User: The target is an OmpA family protein from an Acidobacteriota bacterium.

Target sequence: MNRATIREQRIPAPTHLAADRLRPGGSRGRSTGTTVALAVAASLLLGGCATKKFVRGELDRSVAESETRTGERIGQVETRLEENQSAIAENRSQIAAQGEQITELSKTAEEALDRAVAAGRLAEGTLLSETVLSDDSVSFQSESAELSDAGKEALAAFAAPLKEQNTGVFFEIQGHTDSTGSEEYNYRLGQQRAEAVRRHLNLEHGFPLHRMSVISYGESEPAHDNKTREGRAKNRRVVIVVLK

Starting binder sequence: MRRRRRRKQNRKMRRLFKRQEKVLIKNFKLKVKKIGLFNKASKKVIRKMRRIYRKIQKKKFKKR

Backbone model:
């Protein structure tokens, strides 16, 4: 819209031009001979000192203002540099965090897709049987993925006829929990228990790992009523699905 | 008798793969939401998993 009202400060330039030429002392007193000389000398001395003092004062003030403005500019640049350096550091931190997130997403996606592709291989088989290891039969140590002696005996009984038949079977080993606790905890516990069964069948009974697949259902597939103590114990189970 | 047993086993197999698809997608969703990356890329992975399971159901169980 309109400029500020400070258009005022016009410094009259002509004044400093006149300052370089001291006006001869035109003092009217006591002219002629000695009196004029004293008056002129006094005027030159007074005018010379006042003009020199004025110019030195203006120069000193101008230099001081320039140094102050330069110091303020340097301070502003230093502040902006610090702000930029801080912003760069924050951006680097965010980029690193995003890189970790991308890596985790890629790993999670690969695991999920690999499991889905593996399902295609299982689908080529025919379902033969299902065997259940549950907390109702004390198959695992309490709140643990460690097999109990009873669980190991059940797996031996499961394994014996399959080894005798000497056939190439596939196992899908499913981990299930009751509804107590978080979904994430139950998914993990089911996975750990199913993996313990797979490990035991491999190490103690010689079934090849590439023919055993593990999946955890966590709490998502109850077989019994979660409202009862007995139902929850039966839901805490590993199911071994045999395919050929 | 052999025919009845085969039909029963086919129904069990169909249900097995339907349950697997459901839990696999659910757990994938939980993991990517936990990292804050439930976006177009994660949805594309879910669609690919569904496509794989749809092929299984179609090729194995829709032969009639």
């Amino acid at each position: 819209m309109n400029r500020a009202t400070i258009r005022e400060q016009r410094i009259p330039a002509p004044t400093h031009l006149a300052a370089d030429r001291l006006r001869p002392g035109g003092s009217r007193g006591r002219s002629t001979g000695t009196t004029v000389a004293l008056a002129v000398a006094a005027s030159l001395l007074l005018g010379g000192c006042a003009t020199k003092k004025f110019v030195r004062g203006e120069l000193d003030r101008s230099v001081a203002e320039s140094e102050t403005r330069t110091g303020e500019r340097i301070g502003q640049v230093e502040t902006r540099l610090e702000e930029n350096q801080s912003a760069i550091a924050e951006n680097r931190s965010q980029i690193a965090a995003q890189g970790e997130q991308i890596t985790e997403l890629s790993k999670t996606a690969e695991e999920a897709l690999d499991r889905a592709v593996a399902a295609g291989r299982l689908a080529e088989g025919t379902l033969l049987s299902e065997t259940v290891l549950s907390d109702d039969s004390v198959s695992f140590q309490s709140e643990s993925a460690e097999l109990s002696d009873a669980g190991k005996e059940a797996l031996a009984a499961f394994a014996a006829p399959l080894k005798e038949q000497n056939t190439g079977v596939f196992f899908e080993i499913q981990g299930h929990t009751d509804s107590t606790g978080s979904e994430e905890y139950n998914y993990r516990l089911g996975q750990q228990r199913a993996e313990a069964v797979r490990r035991h069948l491999n190490l103690e009974h010689g079934f090849p790992l590439h023919r055993m697949s593990v999946i955890s259902y966590g709490e998502s597939e109850p077989a019994h009523d979660n409202k009862t103590r007995e139902g929850r114990a039966k839901n805490r189970r590993v199911v071994i699905v045999v395919l050929k | 008798m052999r025919r009845r047993r085969r039909r029963k086993q086919n129904r069990k197999m169909r249900r097995l793969f339907k349950r697997q698809e459901k839990v696999l997608i659910k757990n994938f969703k939980l993991k990517v939401k936990k990292i804050g990356l439930f976006n177009k890329a994660s949805k594309k992975v879910i669609r690919k998993m569904r496509r794989i399971y749809r092929k299984i159901q179609k090729k194995k169980f829709k032969k009639r």

Advisor: All structures and outcomes discussed here are computed predictions, not experimental measurements.

User: The first trial is Gln20His/Ile35Ser, in the binder's first helix. Gln20 hydrogen-bonds to the target's Glu172 and touches Ile215, while Ile35 rests against the target's Glu104 and Leu105. Is this a neutral change for binding?

Advisor: Yes, it is predicted to be about neutral, so the starting sequence remains the working design. His20 keeps both of glutamine's partners, whereas Ser35 only grazes the target's Gln101. Histidine seems able to stand in as a hydrogen-bonding group, though opposing effects of the replacements could cancel.

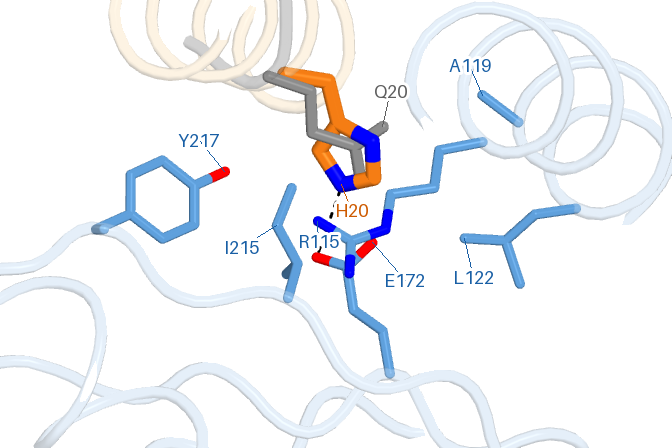
Gln20His near the target's Glu172 and Ile215, with the old side chain gray, the new one orange and target residues blue. Throughout, dashed lines are the polar contacts of just the one model drawn; the description keeps to bonds found in a majority of the models.

User: The binder's Leu24 lies against the target's Arg115. Does Leu24Glu weaken or strengthen the association?

Advisor: It strengthens the predicted association and joins the working design. Glu24 still lies along Arg115, now forms a salt bridge with it, and also reaches the target's Ile215. The likely benefit is that glutamate answers a positive charge that leucine could only lean on.

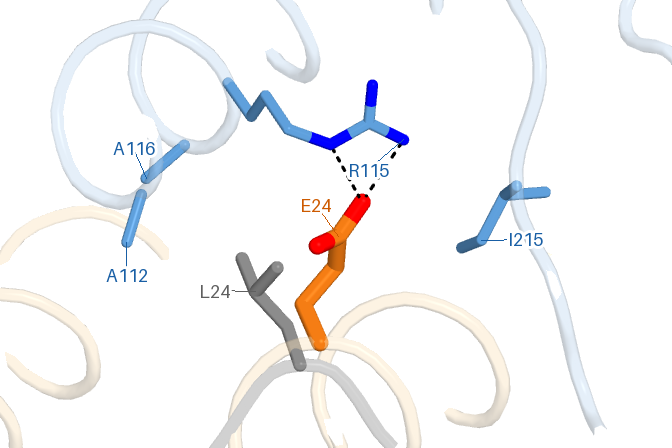
Leu24Glu beside the target's Arg115 and Ile215.

User: The binder's Asn27 touches the target's Tyr187 and hydrogen-bonds to the Ser216 backbone. Its neighbor Phe28 covers the target's Leu105, Thr108, Ala109 and Ala112. Should Asn27Glu/Phe28Leu be avoided?

Advisor: Yes, predicted binding drops, and the pair is set aside. Glu27 stays against Tyr187 but loses the backbone bond, and the smaller Leu28 only skims Thr108 and Ala112. Either loss could be responsible.

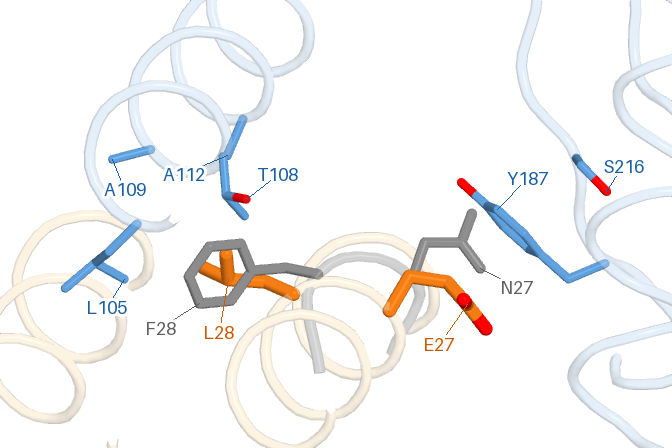
Asn27Glu/Phe28Leu with the target's Thr108, Ala112, Tyr187 and Ser216.

User: The binder's Leu16 sits just within reach of the target's Glu172, Gln174, Tyr217 and Val241. Is Leu16Arg a poorer binder than the working design?

Advisor: Yes, a far poorer one in the prediction. Arg16 does form a salt bridge with Glu172, but the binder's Met13 loses the target's Leu127, and its Lys31 loses Tyr187. A long, charged side chain may fit badly in this partly nonpolar spot and unsettle contacts elsewhere.

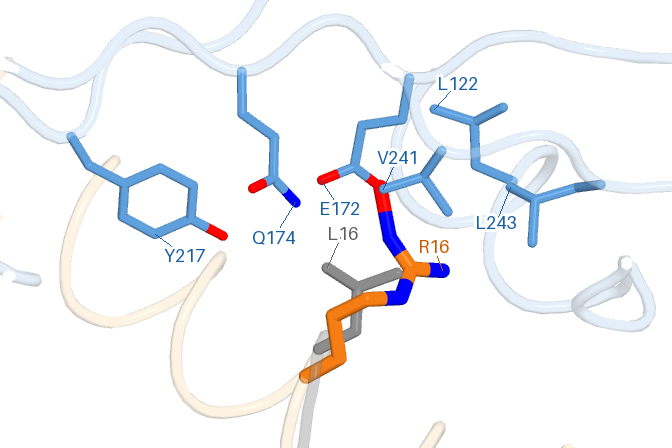
Leu16Arg among the target's Glu172, Gln174, Tyr217 and Val241.

User: The binder's Arg19 lies against the target's Tyr217 and Glu221, and Val23 against Ile215 and Tyr217. Could Arg19Leu/Val23Tyr give a tighter hold?

Advisor: No, the predicted hold is much looser, and the binder has no reliable placement from which to read contacts. Tyrosine may be too bulky for valine's place on the target's strand, or losing a positive charge near Glu221 may matter.

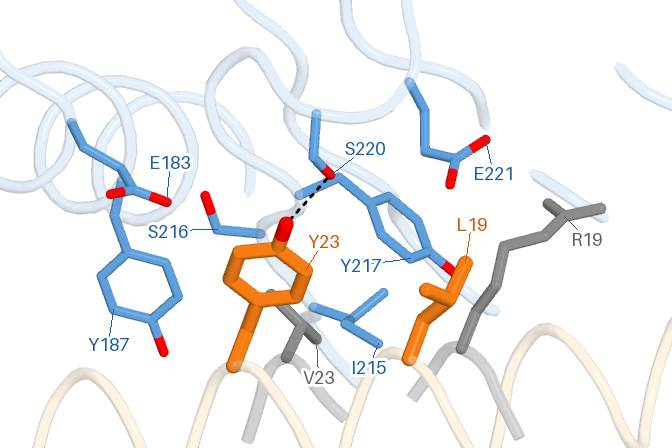
Arg19Leu/Val23Tyr near the target's Ile215, Tyr217 and Glu221.

User: The binder's Lys26 forms a salt bridge with the target's Glu183. In the second helix, Lys60 touches the target's Ala123 and hydrogen-bonds to its backbone. Is Lys26Arg/Lys60Asn a neutral change?

Advisor: No, it is predicted to be beneficial, and both replacements enter the working design. Arg26 keeps the bridge to Glu183, adds one to the target's Glu219 and touches Ser220. Asn60 stays against Ala123 without the hydrogen bond. Arginine's broad charged tip plausibly suits this acidic patch, although neither replacement is tried alone.

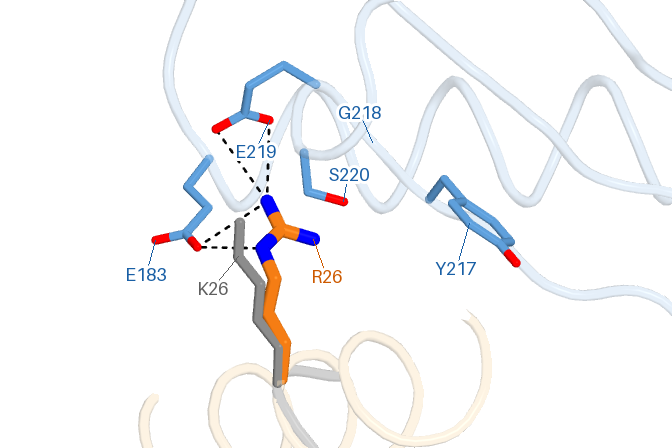
Lys26Arg with the target's Glu183, Glu219 and Ser220.

User: The binder's Glu24 now pairs with the target's Arg115, and Arg26 with Glu183 and Glu219. Does Glu24Asp/Arg26Asn weaken or strengthen the association?

Advisor: It weakens the predicted association greatly, leaving the binder's position uncertain. Aspartate keeps the charge with less reach, and asparagine is both short and neutral, so salt bridges could be failing at either site.

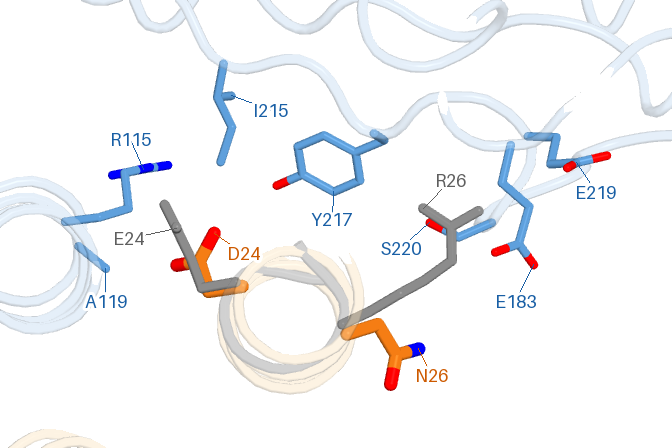
Glu24Asp/Arg26Asn near the target's Arg115, Glu183 and Glu219.

User: Lys59, late in the binder's second helix, only brushes the target's Glu124. Should Lys59Asp be avoided?

Advisor: Not necessarily; it is predicted to be neutral, and the working design keeps lysine. Asp59 makes no lasting contact with the target. That even a charge reversal is tolerated suggests this edge position contributes little.

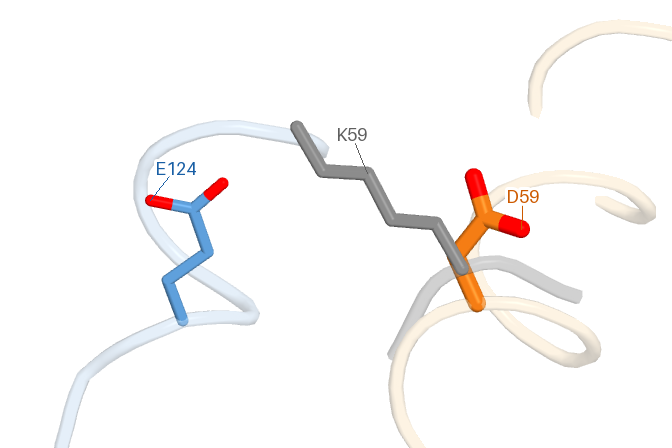
Lys59Asp near the target's Glu124.

User: Leu37, in the loop between the binder's helices, leans on the target's Gln101 and Leu105. Is Leu37Ser a poorer binder than the working design?

Advisor: No, it is predicted to be about equivalent, so leucine stays. Ser37 has no steady partner, but the binder's Val32 now meets Leu105 and its Ile35 meets Gln101. These neighbors may make up for the missing leucine.

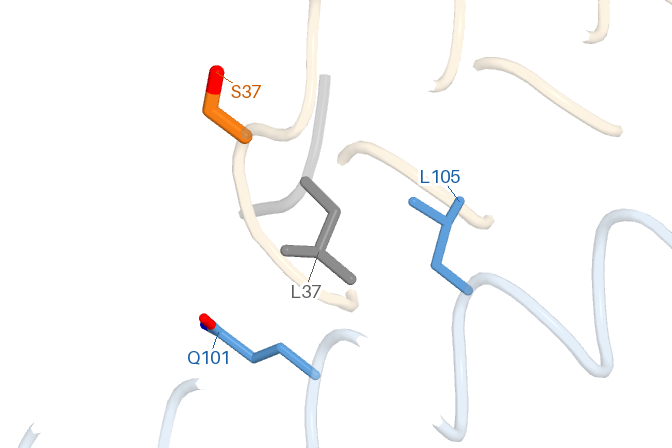
Leu37Ser beside the target's Gln101 and Leu105.

User: In the binder's second helix, Tyr53 covers the target's Ala116 and Ala119, and Ile56 sits over Gly120. Could Tyr53Lys/Ile56Val give a tighter hold?

Advisor: No, the computed hold is far looser, with no trustworthy bound arrangement. Alanine and glycine leave a shallow, nonpolar face on the target's helix that probably needs large side chains to cover it. Both replacements offer less nonpolar surface, and their effects cannot be separated.

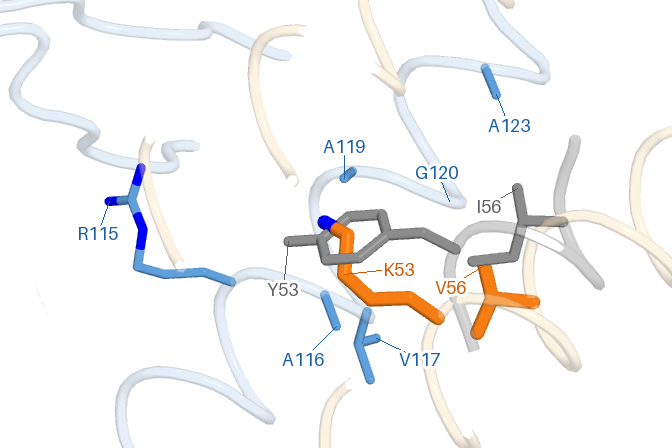
Tyr53Lys/Ile56Val by the target's Ala116, Ala119 and Gly120.

User: The binder's Val23 touches the target's Ile215 and Tyr217, while Glu24 touches Ile215 and pairs with Arg115. Is Val23His/Glu24Val a neutral change?

Advisor: No, it is predicted to be highly detrimental. His23 keeps valine's partners, reaches the target's Tyr187 and hydrogen-bonds to the Ser216 backbone. Val24 still touches Arg115 but cannot form a salt bridge. That loss fits the earlier advantage of glutamate over leucine, though histidine may also be costly despite its added contacts.

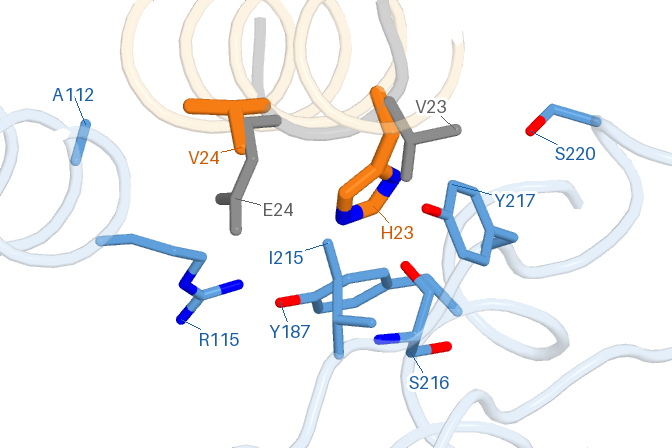
Val23His/Glu24Val with the target's Arg115, Tyr187, Ile215, Ser216 and Tyr217.

User: The binder's Arg26 bridges to the target's Glu183 and Glu219, and Phe28 lies over Thr108, Ala109 and Ala112. Does Arg26Leu/Phe28Asn weaken or strengthen the association?

Advisor: It sharply weakens the predicted association, and no dependable placement emerges. Leucine removes the charge facing an acidic patch, while asparagine puts a small polar group on a largely nonpolar surface. Either mismatch could account for it.

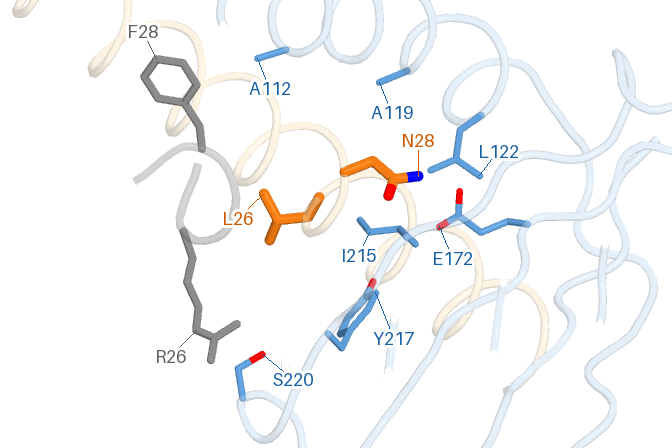
Arg26Leu/Phe28Asn laid onto the earlier design's pose, with the target's Ala112, Tyr217 and Ser220.

User: Phe28Ile/Phe61His changes that same binder phenylalanine over the target's Thr108, Ala109 and Ala112, along with Phe61, which follows the second helix and touches the target's Ala123. Should it be avoided?

Advisor: Yes, predicted binding drops steeply, and where the binder sits becomes unclear. Every variant lacking Phe28 has fared worse, suggesting that its broad ring covers the helix better than smaller side chains do. Each also carries another replacement, however, and His61 may contribute here.

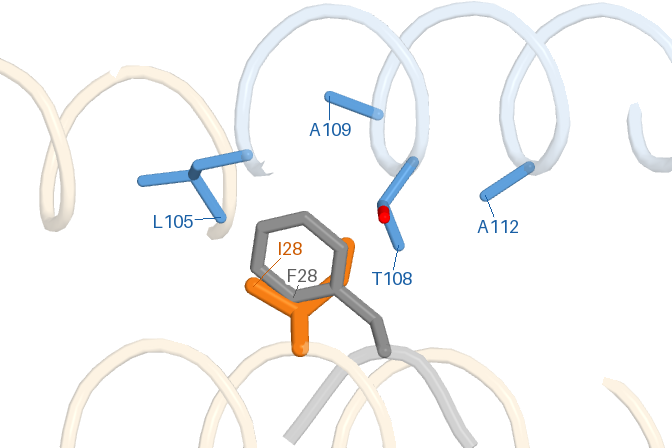
Phe28Ile against the target's Leu105, Thr108, Ala109 and Ala112.

User: The binder's Lys34 forms a salt bridge with the target's Glu184, close to the like-charged Arg188, and Ile56 lies over the target's Gly120. Is Lys34Phe/Ile56Met a poorer binder than the working design?

Advisor: Yes, it is predicted to be much poorer, without a well-defined bound position. Phenylalanine would relieve any repulsion from Arg188 but forfeit the salt bridge, and flexible methionine may fit over Gly120 less snugly than isoleucine. The share of each is unknown.

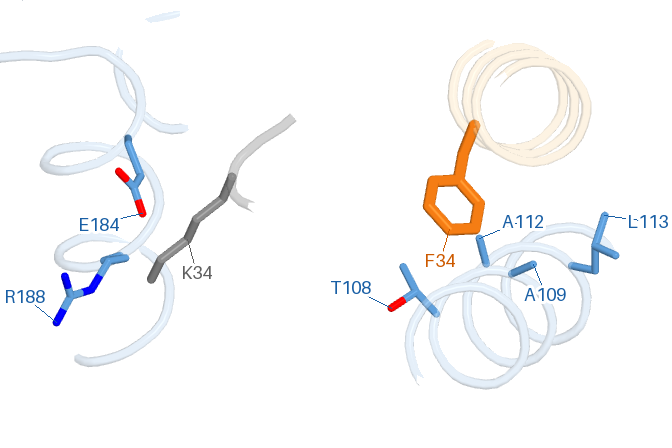
Lys34Phe laid onto the earlier design's pose, with the target's Glu184 and Arg188.

User: The binder's Val32 makes only light contact with the target's Leu105 and Thr108. Could Val32Gln give a tighter hold?

Advisor: No, the modelled hold is much looser. Gln32 gains a hydrogen bond to Thr108, and the binder's Lys31 pairs with the target's Glu111, while its Arg26 loses Glu219. These contacts do not explain so large a drop. Perhaps a longer, polar side chain sits poorly beside Leu105.

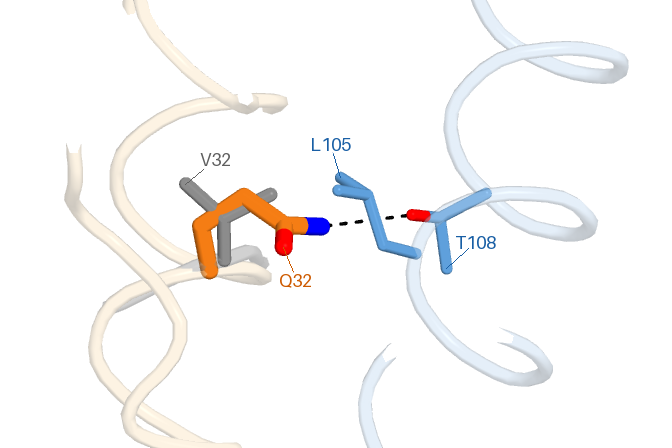
Val32Gln beside the target's Leu105 and Thr108.

User: Met49, in the binder's second helix, rests on the target's Ala112. Is Met49Phe a neutral change?

Advisor: No, it is predicted to be detrimental. Phe49 touches the target's Ala109 and Leu113 as well as Ala112, but the binder shifts. Its Phe17 leaves the target's Ala119, its Glu24 no longer lies along Arg115, and its Arg26 loses Glu219. The rigid ring probably makes room for itself at the expense of the wider fit.

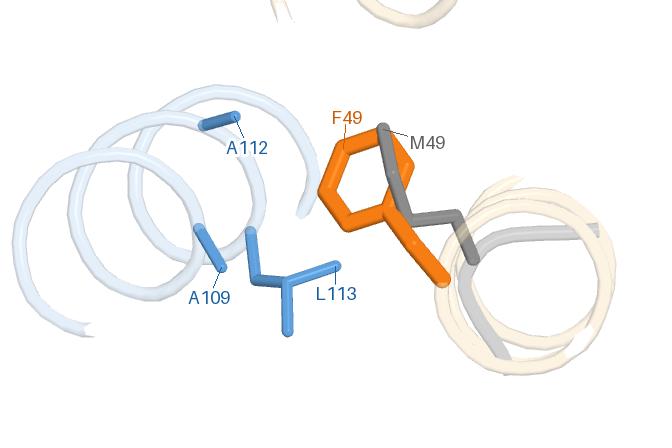
Met49Phe with the target's Ala109, Ala112 and Leu113, the old binder laid onto the new pose.

User: In the working design, the binder's Gln20 touches the target's Leu122, and Val45 touches Ala109 and Leu113. Does Gln20Arg/Val45Thr weaken or strengthen the association?

Advisor: It strengthens the predicted association, and both replacements are carried forward. Arg20 forms a salt bridge with the target's Glu172, hydrogen-bonds to Ser213 and touches Ala119, although it comes near the like-charged Arg115. Thr45, similar in shape to valine, keeps the same partners. The new contacts make arginine the likelier source of the gain, but no variant isolates it.

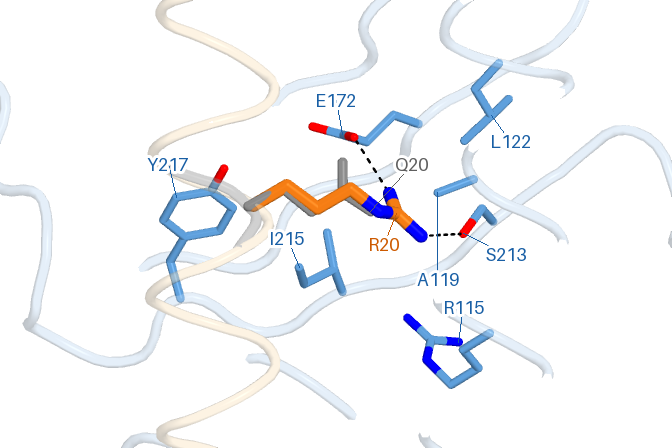
Gln20Arg among the target's Arg115, Ala119, Glu172 and Ser213.

User: The binder's Val23 sits against the target's Ile215 and Tyr217, and Gly36, in the connecting loop, grazes the target's Gln101. Should Val23Leu/Gly36Ser be avoided?

Advisor: Yes, predicted binding falls greatly, and the binder cannot be placed reliably. Leucine, like tyrosine and histidine before it, may be too large for position 23, though all came with other replacements. Serine could also hinder a turn that relies on glycine's flexibility.

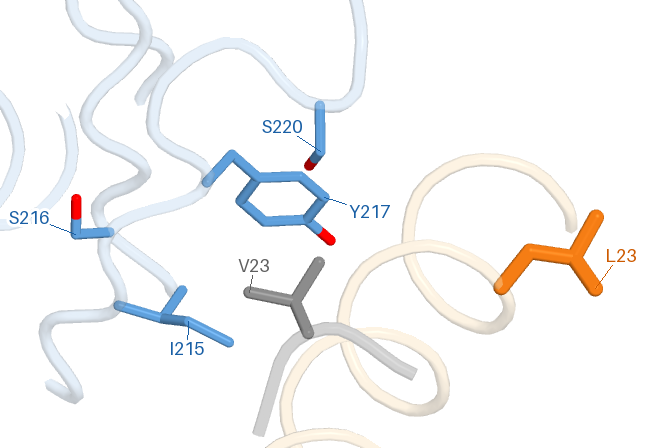
Val23Leu laid onto the earlier design's pose, with the target's Ile215 and Tyr217.

User: Which design is best overall?

Advisor: It is the working design carrying Gln20Arg/Leu24Glu/Lys26Arg/Val45Thr/Lys60Asn. It is predicted to bind far better than the start, with a confidently modelled interface.

Final binder sequence: MRRRRRRKQNRKMRRLFKRREKVEIRNFKLKVKKIGLFNKASKKTIRKMRRIYRKIQKKNFKKR

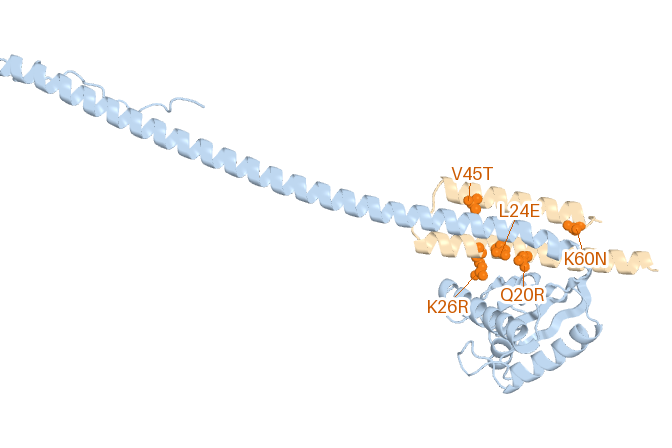
The whole final complex, with the target pale blue, the binder pale orange and side chains that differ from the start as orange spheres.

User: What does this target want from a binder?

Advisor: The predictions favor long, complementary charged side chains along the binder's first helix. The clearest case is Glu24, facing the target's Arg115. Arg20 toward the target's Glu172 and Arg26 toward Glu183 are also favored, though each arrived with a second replacement.

They also favor keeping a close, mostly nonpolar fit. The binder's Phe28, Val32, Met49, Tyr53 and Ile56 cover the target's helix from Leu105 to Gly120, compact Val23 meets Ile215 and Tyr217, and Leu16 sits near Val241. The evidence is direct for binder positions 16, 32 and 49, and comes from paired replacements for the others. Positions 37 and 59 look more forgiving.

The changes to avoid, by these predictions, are arginine at binder position 16, glutamine at 32 and phenylalanine at 49, and probably enlarging Val23, shrinking Phe28, or shortening or neutralizing the charged side chains at 24 and 26. A new salt bridge or hydrogen bond appears to help only when the surrounding fit survives.